The target is cytochrome c from Thiomicrorhabdus.

Target sequence: MTKEVVEDAQAAVEASTETASAGVNGQQAYSTCIGCHGANGEGGVGPQLNNQAPADIVAKLEKYKAGEQMGPMTGMMAPMAQGLSSEQMEAIAAFIGAK

Starting minibinder sequence: SPSEELRDEMERLYRRNPRDLERRQRELMRLYMEFNQKAFGNPRGFERLKREFERKQERILRKMSPEMARVFRRIMQFMMETFERVIRRLLRQQ

Here is the predicted structure of the unmutated complex.
């Protein structure tokens, strides 16, 4: 492999990685959360999210995904969290959490 | 508030039979997630998708006690009304 071919391959991998990360749409991933938490995270049957730090939101989603008992609503949140990747959790949290 | 009352009722059901409650929560939420994804992807089909969801929801509700079914109907209705407002906004923007 010549040096130029290796550099082209590395650039393609880096672009693909950046595109994959940039392709996670927090607003779109949040669509299934709207019913419980509101369109703007203002709360409802679920707690207000737009007053929580994004890191706290991610931590709670990870606990739900792991099957941790978080209270009487755990069975409502666990299926939602289990459908999310860590990247989606971070994108959702950045989209809806406290700025 | 109405949402606080619903959460309190869910807590009482949880204390009585946590495993049964969690089983029904998971069944209903998986059904809701499927409906939500379809409706968000096709807002014009919302009314048809809602009717399909409601039929399937009723089959699950019939498996549980009348008290538990009443609480879930109220929660799922609250969720549906919130989501429906978003769908109607999307349709107006077209």
């Amino acid at each position: 492999m010549t040096k130029e071919v290796v550099e082209d391959a590395q650039a393609a991998v880096e672009a693909s990685t950046e595109t994959a990360s940039a392709g996670v749409n927090g607003q779109q991933a949040y669509s299934t959360c709207i019913g419980c938490h509101g369109a703007n995270g203002e709360g409802g049957v679920g707690p207000q999210l737009n007053n929580q730090a994004p890191a706290d939101i991610v931590a709670k989603l990870e606990k739900y995904k792991a099957g941790e008992q978080m209270g009487p609503m755990t069975g409502m949140m666990a299926p939602m969290a289990q459908g999310l990747s860590s990247e989606q959790m971070e994108a959702i949290a950045a989209f809806i959490g406290a700025k | 508030s109405p949402s606080e009352e619903l959460r309190d009722e869910m807590e009482r059901l949880y204390r009585r039979n946590p495993r049964d409650l969690e089983r029904r929560q998971r069944e209903l939420m998986r059904l809701y997630m499927e409906f939500n994804q379809k409706a968000f992807g096709n807002p014009r089909g919302f009314e048809r998708l809602k009717r399909e969801f409601e039929r399937k929801q009723e089959r699950i509700l019939r498996k549980m006690s009348p008290e538990m079914a009443r609480v879930f109907r109220r929660i799922m209705q609250f969720m549906m009304e919130t989501f429906e407002r978003v769908i109607r906004r999307l349709l107006r923007q077209q």

All structures and binding effects described here were inferred by computation, and none was observed in an experiment.

Trial 1 made the change M79P in helix 4 of the starting design, the initial baseline, and the modelled interface deteriorated. Both methionine and proline packed against the target's Gly35 and Cys36, so the contacts did not explain the decline. Proline lacks the backbone NH that a helix needs for hydrogen bonding, and it may have strained helix 4. The change was dropped.

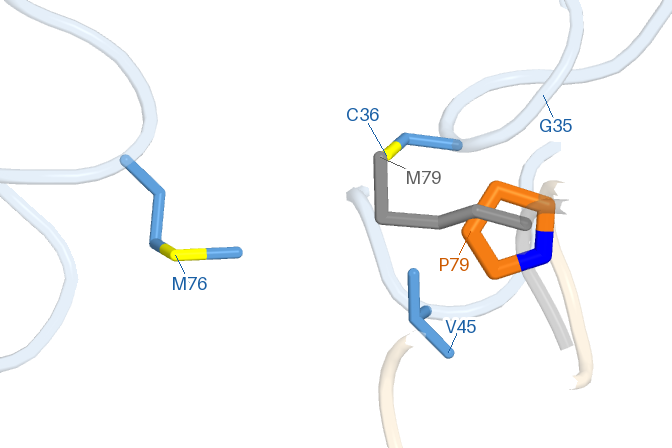
M79P near the target's Gly35, Cys36, Val45 and Met76, with the old side chain in gray, the new one in orange and target residues in blue. In every panel, a dashed line is a polar contact in that particular model; only those that persist from model to model count as bonds in the text.

Trial 2 tried M79Y, which was predicted to impair binding severely. Tyrosine kept the contact with the target's Gly35 but lost Cys36, while the binder's Tyr14 picked up the target's Gly71. A broad, rigid ring probably fitted this spot less well than a flexible methionine. Met79 stayed.

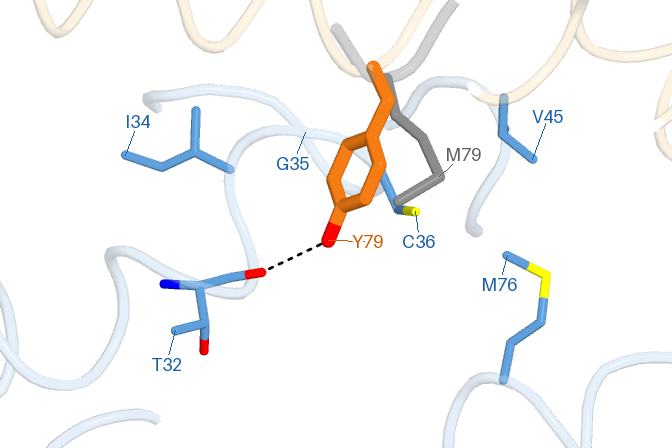
M79Y with the target's Thr32, Ile34, Gly35, Cys36, Val45 and Met76.

In trial 3, F83V in helix 4 outperformed the baseline in silico. Phenylalanine had only grazed the target's Ser31 and Ile34, and valine only grazed Gly35, but the binder's Phe40 now packed against the target's Ile34. The benefit may therefore have been indirect, with less bulk at the edge letting a neighbor settle onto a hydrophobic side chain. This design became the baseline.

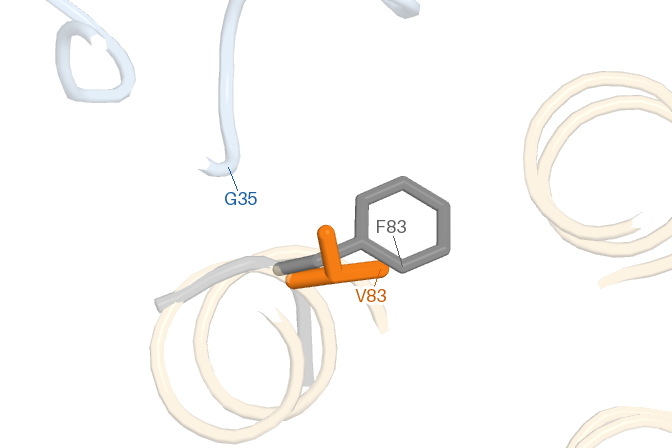
F83V beside the target's Gly35, with the old binder laid onto the new pose.

Trial 4 combined Y14H+V86E and left predicted binding about the same. His14 in helix 1 rested on the target's Pro72 as tyrosine had, and the binder's Met10 joined it there. Glu86 in helix 4 still met the target's Ile34, perhaps through the nonpolar stem of its side chain. Neither change was kept.

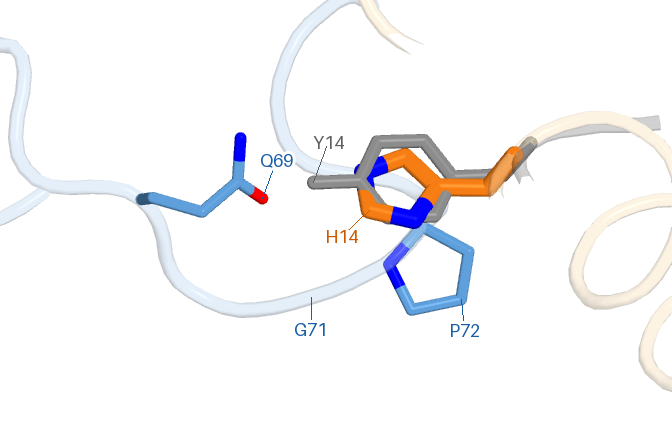
Y14H with the target's Gln69, Gly71 and Pro72.

Trial 5 introduced N36S+M76F, and the modelled interface improved. In helix 2, serine gave up asparagine's hydrogen bonds to the backbone of the target's Ser31 and Thr32 but still packed on Thr32, as the binder's Gln37 now did too. In helix 4, the binder's Met76 had made no steady contact, whereas Phe76 reached the target's own Met76. Aromatic rings pair well with methionine, which may have helped, although neither change was tested alone. Both entered the baseline.

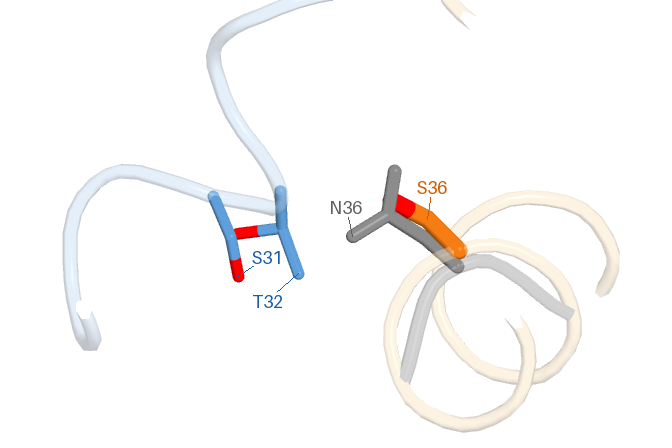
N36S beside the target's Ser31 and Thr32.

Trial 6 tested Y14H by itself, and the design was level with the baseline by the score. Histidine lost tyrosine's hydrogen bond to the target's Gln69 and preserved the packing on Pro72, suggesting that this bond contributed little. Tyr14 was retained.

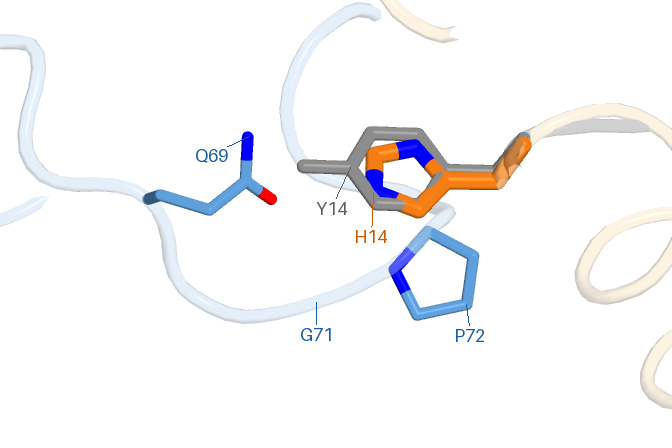
Y14H near the target's Gln69, Gly71 and Pro72, with the old binder laid onto the new pose.

With I75V in helix 4, trial 7 made no appreciable difference to predicted binding. Isoleucine had brushed the target's Val45 and Met76. The shorter valine packed on Val45, and so did the binder's Arg7. These added contacts brought no evident advantage, and the baseline stood.

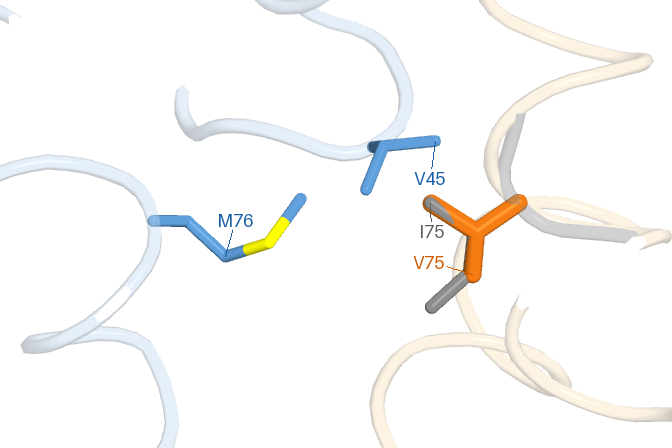
I75V with the target's Val45 and Met76.

Trial 8 made F72Y, also in helix 4, and was far inferior by the score. Both rings made only glancing contact with the target's Met76, so the contacts offered no explanation. The added hydroxyl may have landed in nonpolar surroundings without a hydrogen-bonding partner. The change was discarded.

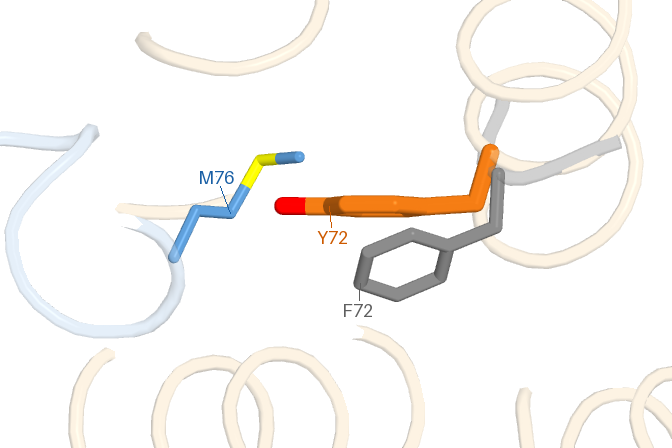
F72Y beside the target's Met76.

In trial 9, S36F was predicted to weaken binding. Phenylalanine touched the target's Ser31 as well as Thr32, but the binder's Gln37 lost Thr32, its Phe40 lost Ser31, and its Arg7 lost a hydrogen bond to the backbone of the target's Val45. The large ring seemed to gain its contact at the expense of other residues. Ser36 remained.

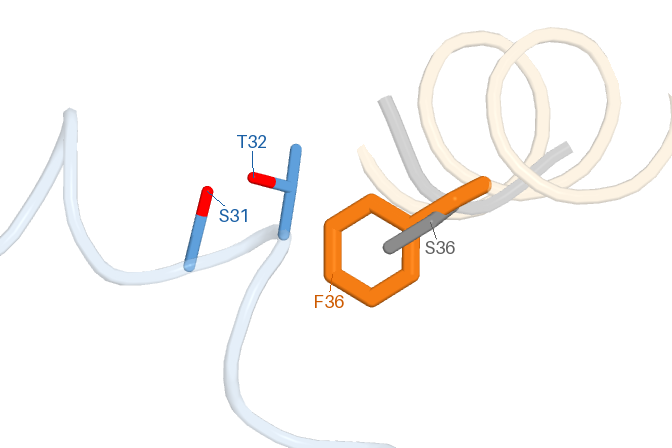
S36F with the target's Ser31 and Thr32.

Trial 10 placed M33I in helix 2 and performed much like the baseline in silico. Isoleucine covered the target's Pro79 and Met80 as methionine had, although the binder's Gln37 slipped off the target's Thr32. Either hydrophobic side chain appeared to suit this nonpolar patch. The change was not adopted.

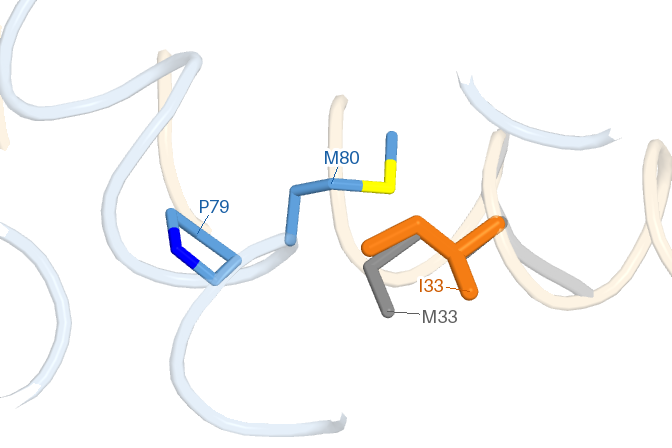
M33I against the target's Pro79 and Met80.

Trial 11 paired Q25V+M29V in helix 2, and the modelled interface deteriorated sharply. Gln25 had hydrogen-bonded to the backbone of the target's Pro72 and Gly75 and packed on Gly75 and Met76, while Val25 kept only Met76. Val29 retained methionine's contacts with the target's Met76, Pro79 and Met80. The binder's Arg26 lost Pro79, and new contacts from its Met10, Tyr32 and Ile75 to those two target methionines did not compensate.

The lost hydrogen bonds were a plausible cause, but two short, branched valines could also have destabilized the helix, and the effects could not be separated. Both changes were rejected.

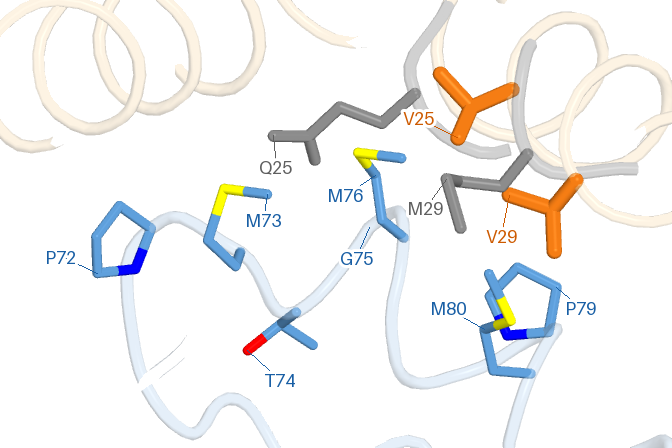
Q25V+M29V with the target's Pro72, Met73, Thr74, Gly75, Met76, Pro79 and Met80.

Trial 12 tried F78H in helix 4, with predicted binding essentially unchanged. Phenylalanine had lain against the target's Gly44 and Val45, whereas the more polar histidine merely skimmed Val45. Close packing from this position therefore seemed dispensable. The baseline kept Phe78.

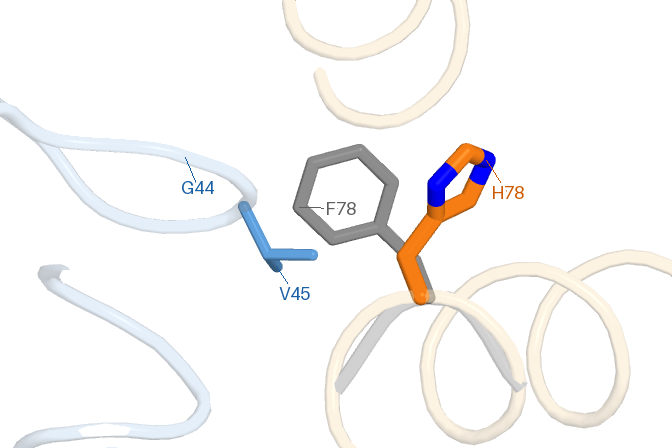
F78H near the target's Gly44 and Val45.

In trial 13, F40W+F78K roughly matched the baseline by the score. Trp40 in helix 2 preserved the packing on the target's Ser31 and Ile34 and added a hydrogen bond to the Ser31 backbone, something its ring NH allows and phenylalanine cannot offer. Lys78 kept the target's Val45 but not Gly44. The binder's Gln37 and Val86 lost the target's Thr32 and Ile34, respectively. Gains and losses may have cancelled, and the pair was set aside.

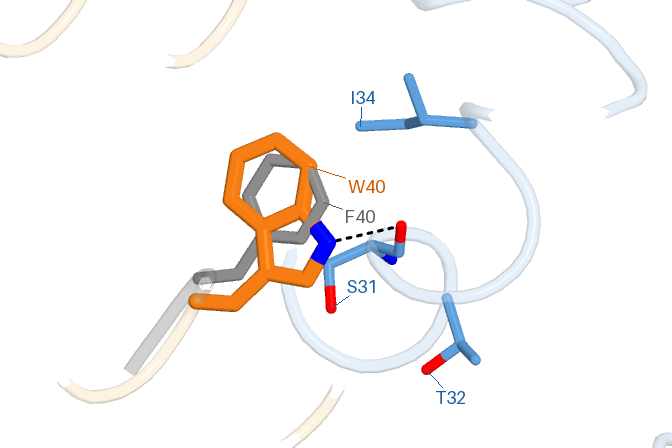
F40W with the target's Ser31, Thr32 and Ile34.

Trial 14 made Y32L in helix 2 and underperformed in silico. Tyrosine had lightly touched the target's Thr32 and Gly35, while leucine made no steady contact. The binder's Arg7 also lost its hydrogen bond to the backbone of the target's Gly44. The ring may have supported the binder's shape more than its sparse contacts implied. Tyr32 stayed.

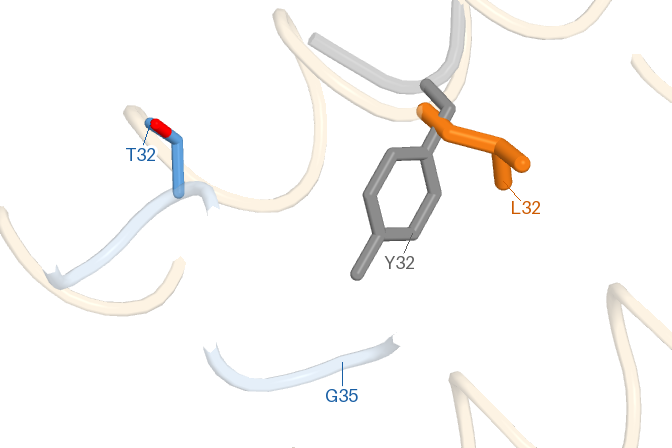
Y32L near the target's Thr32 and Gly35.

For Y14F in trial 15, the modelled interface was about as good as before. Removing the hydroxyl ended the hydrogen bond to the target's Gln69, but the ring packed on Gln69, Gly71 and Pro72. As with histidine, a ring over the proline appeared sufficient. The baseline was unchanged.

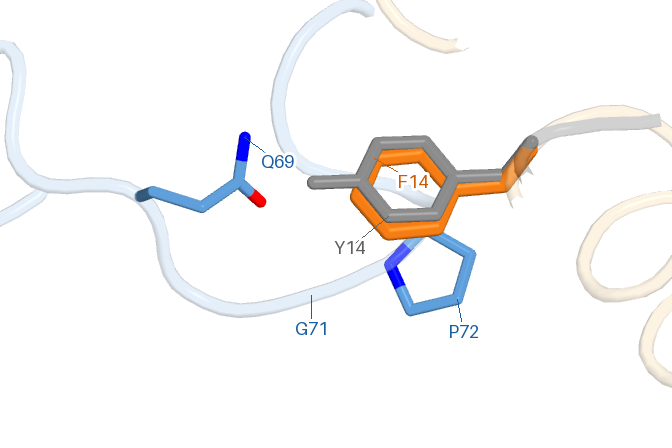
Y14F against the target's Gln69, Gly71 and Pro72.

Trial 16 combined F40L+V83L and was predicted to impair binding. Leu40 held the target's Ser31 but no longer reached Ile34, Leu83 lost valine's faint contact with Gly35, and the binder's Ser36 came away from the target's Thr32. The contact from position 40 to Ile34 had first appeared with F83V, so its loss could have mattered, though neither leucine was tried alone. Neither was carried forward.

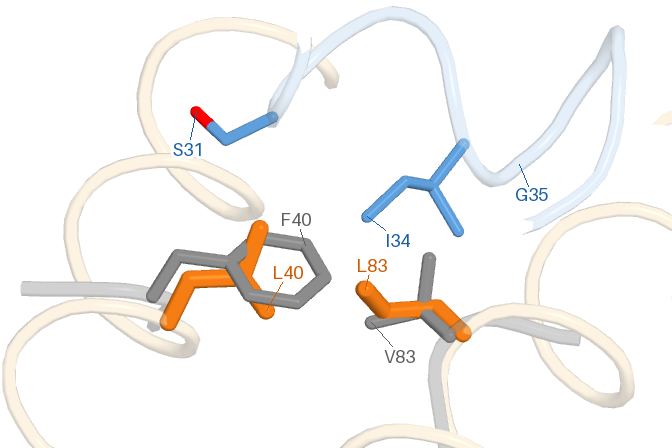
F40L+V83L with the target's Ser31, Ile34 and Gly35.

Trial 17 introduced E11L+M79Y and underperformed badly in silico. Leu11 in helix 1 packed on the target's Pro72 as glutamate had, and this time Tyr79 touched both Gly35 and Cys36. However, the binder's Arg7 lost its hydrogen bond to the target's Gly44, and its Met29 lost the target's Met80. M79Y alone had been very damaging on the starting design, making it the likelier cause even with its local contacts intact. The pair was dropped.

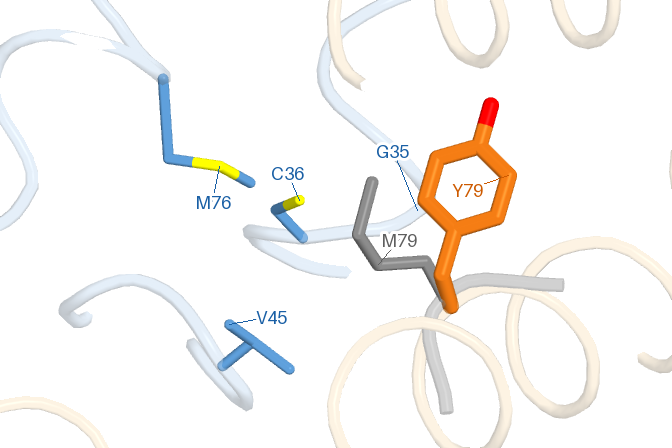
M79Y near the target's Gly35, Cys36, Val45 and Met76.

In trial 18, E22D+F78Y had little effect on predicted binding. Glu22 in helix 2 had only grazed the target's Gln69, Thr74 and Gly75, and the shorter aspartate grazed Gly75 alone. Tyr78 packed on the target's Gly44 and Val45 like phenylalanine. The binder's Tyr14 lost its hydrogen bond to the target's Gln69, again without evident cost. Neither change was kept.

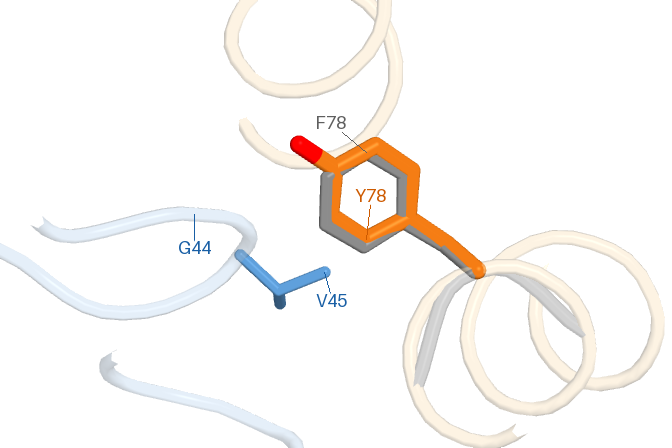
F78Y with the target's Gly44 and Val45.

The best design overall came from trial 5 and carried N36S+M76F+F83V. It was far superior to the start by the score, and its interface was predicted with confidence.

Final minibinder sequence: SPSEELRDEMERLYRRNPRDLERRQRELMRLYMEFSQKAFGNPRGFERLKREFERKQERILRKMSPEMARVFRRIFQFMMETVERVIRRLLRQQ

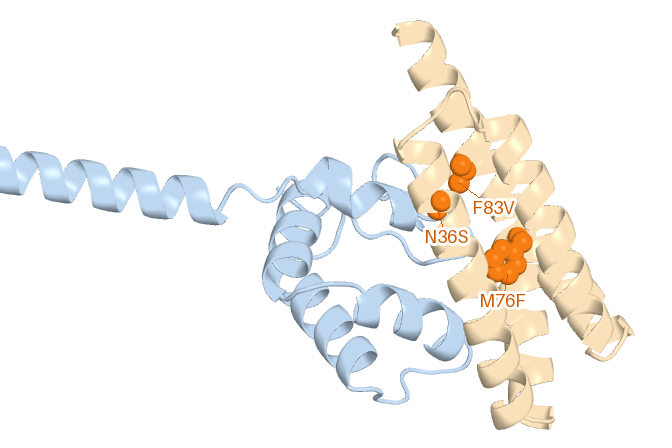
The whole final complex, with the target in pale blue, the binder in pale orange and the side chains that differ from the start as orange spheres.

The predictions favored a binder that covered the target's Met76, Pro79 and Met80 with hydrophobic side chains: Met29, methionine or isoleucine at 33, and Phe76. Polar groups met exposed target backbone, with the binder's Gln25 bonding to Pro72 and Gly75, Arg7 to Gly44 and Val45, and Ser3 to Gly44. Along the target's Ser31 to Cys36, the favored binder residues were a flexible Met79, a large aromatic at 40 reaching Ile34, and small side chains at 36 and 83, with Thr82 and Val86 completing the surface. Support for Ser36 over asparagine, and for Phe76, came only from their joint test.

The models tolerated any of the rings tried at binder position 14 and varied side chains at 78, as well as conservative changes at 22 and 75 and glutamate at 86. They disfavored proline or tyrosine at 79, phenylalanine at 36, paired valines at 25 and 29, and paired leucines at 40 and 83. They also favored preserving the binder's Phe72 and Tyr32, where changes were predicted to weaken binding even though both residues made little contact with the target.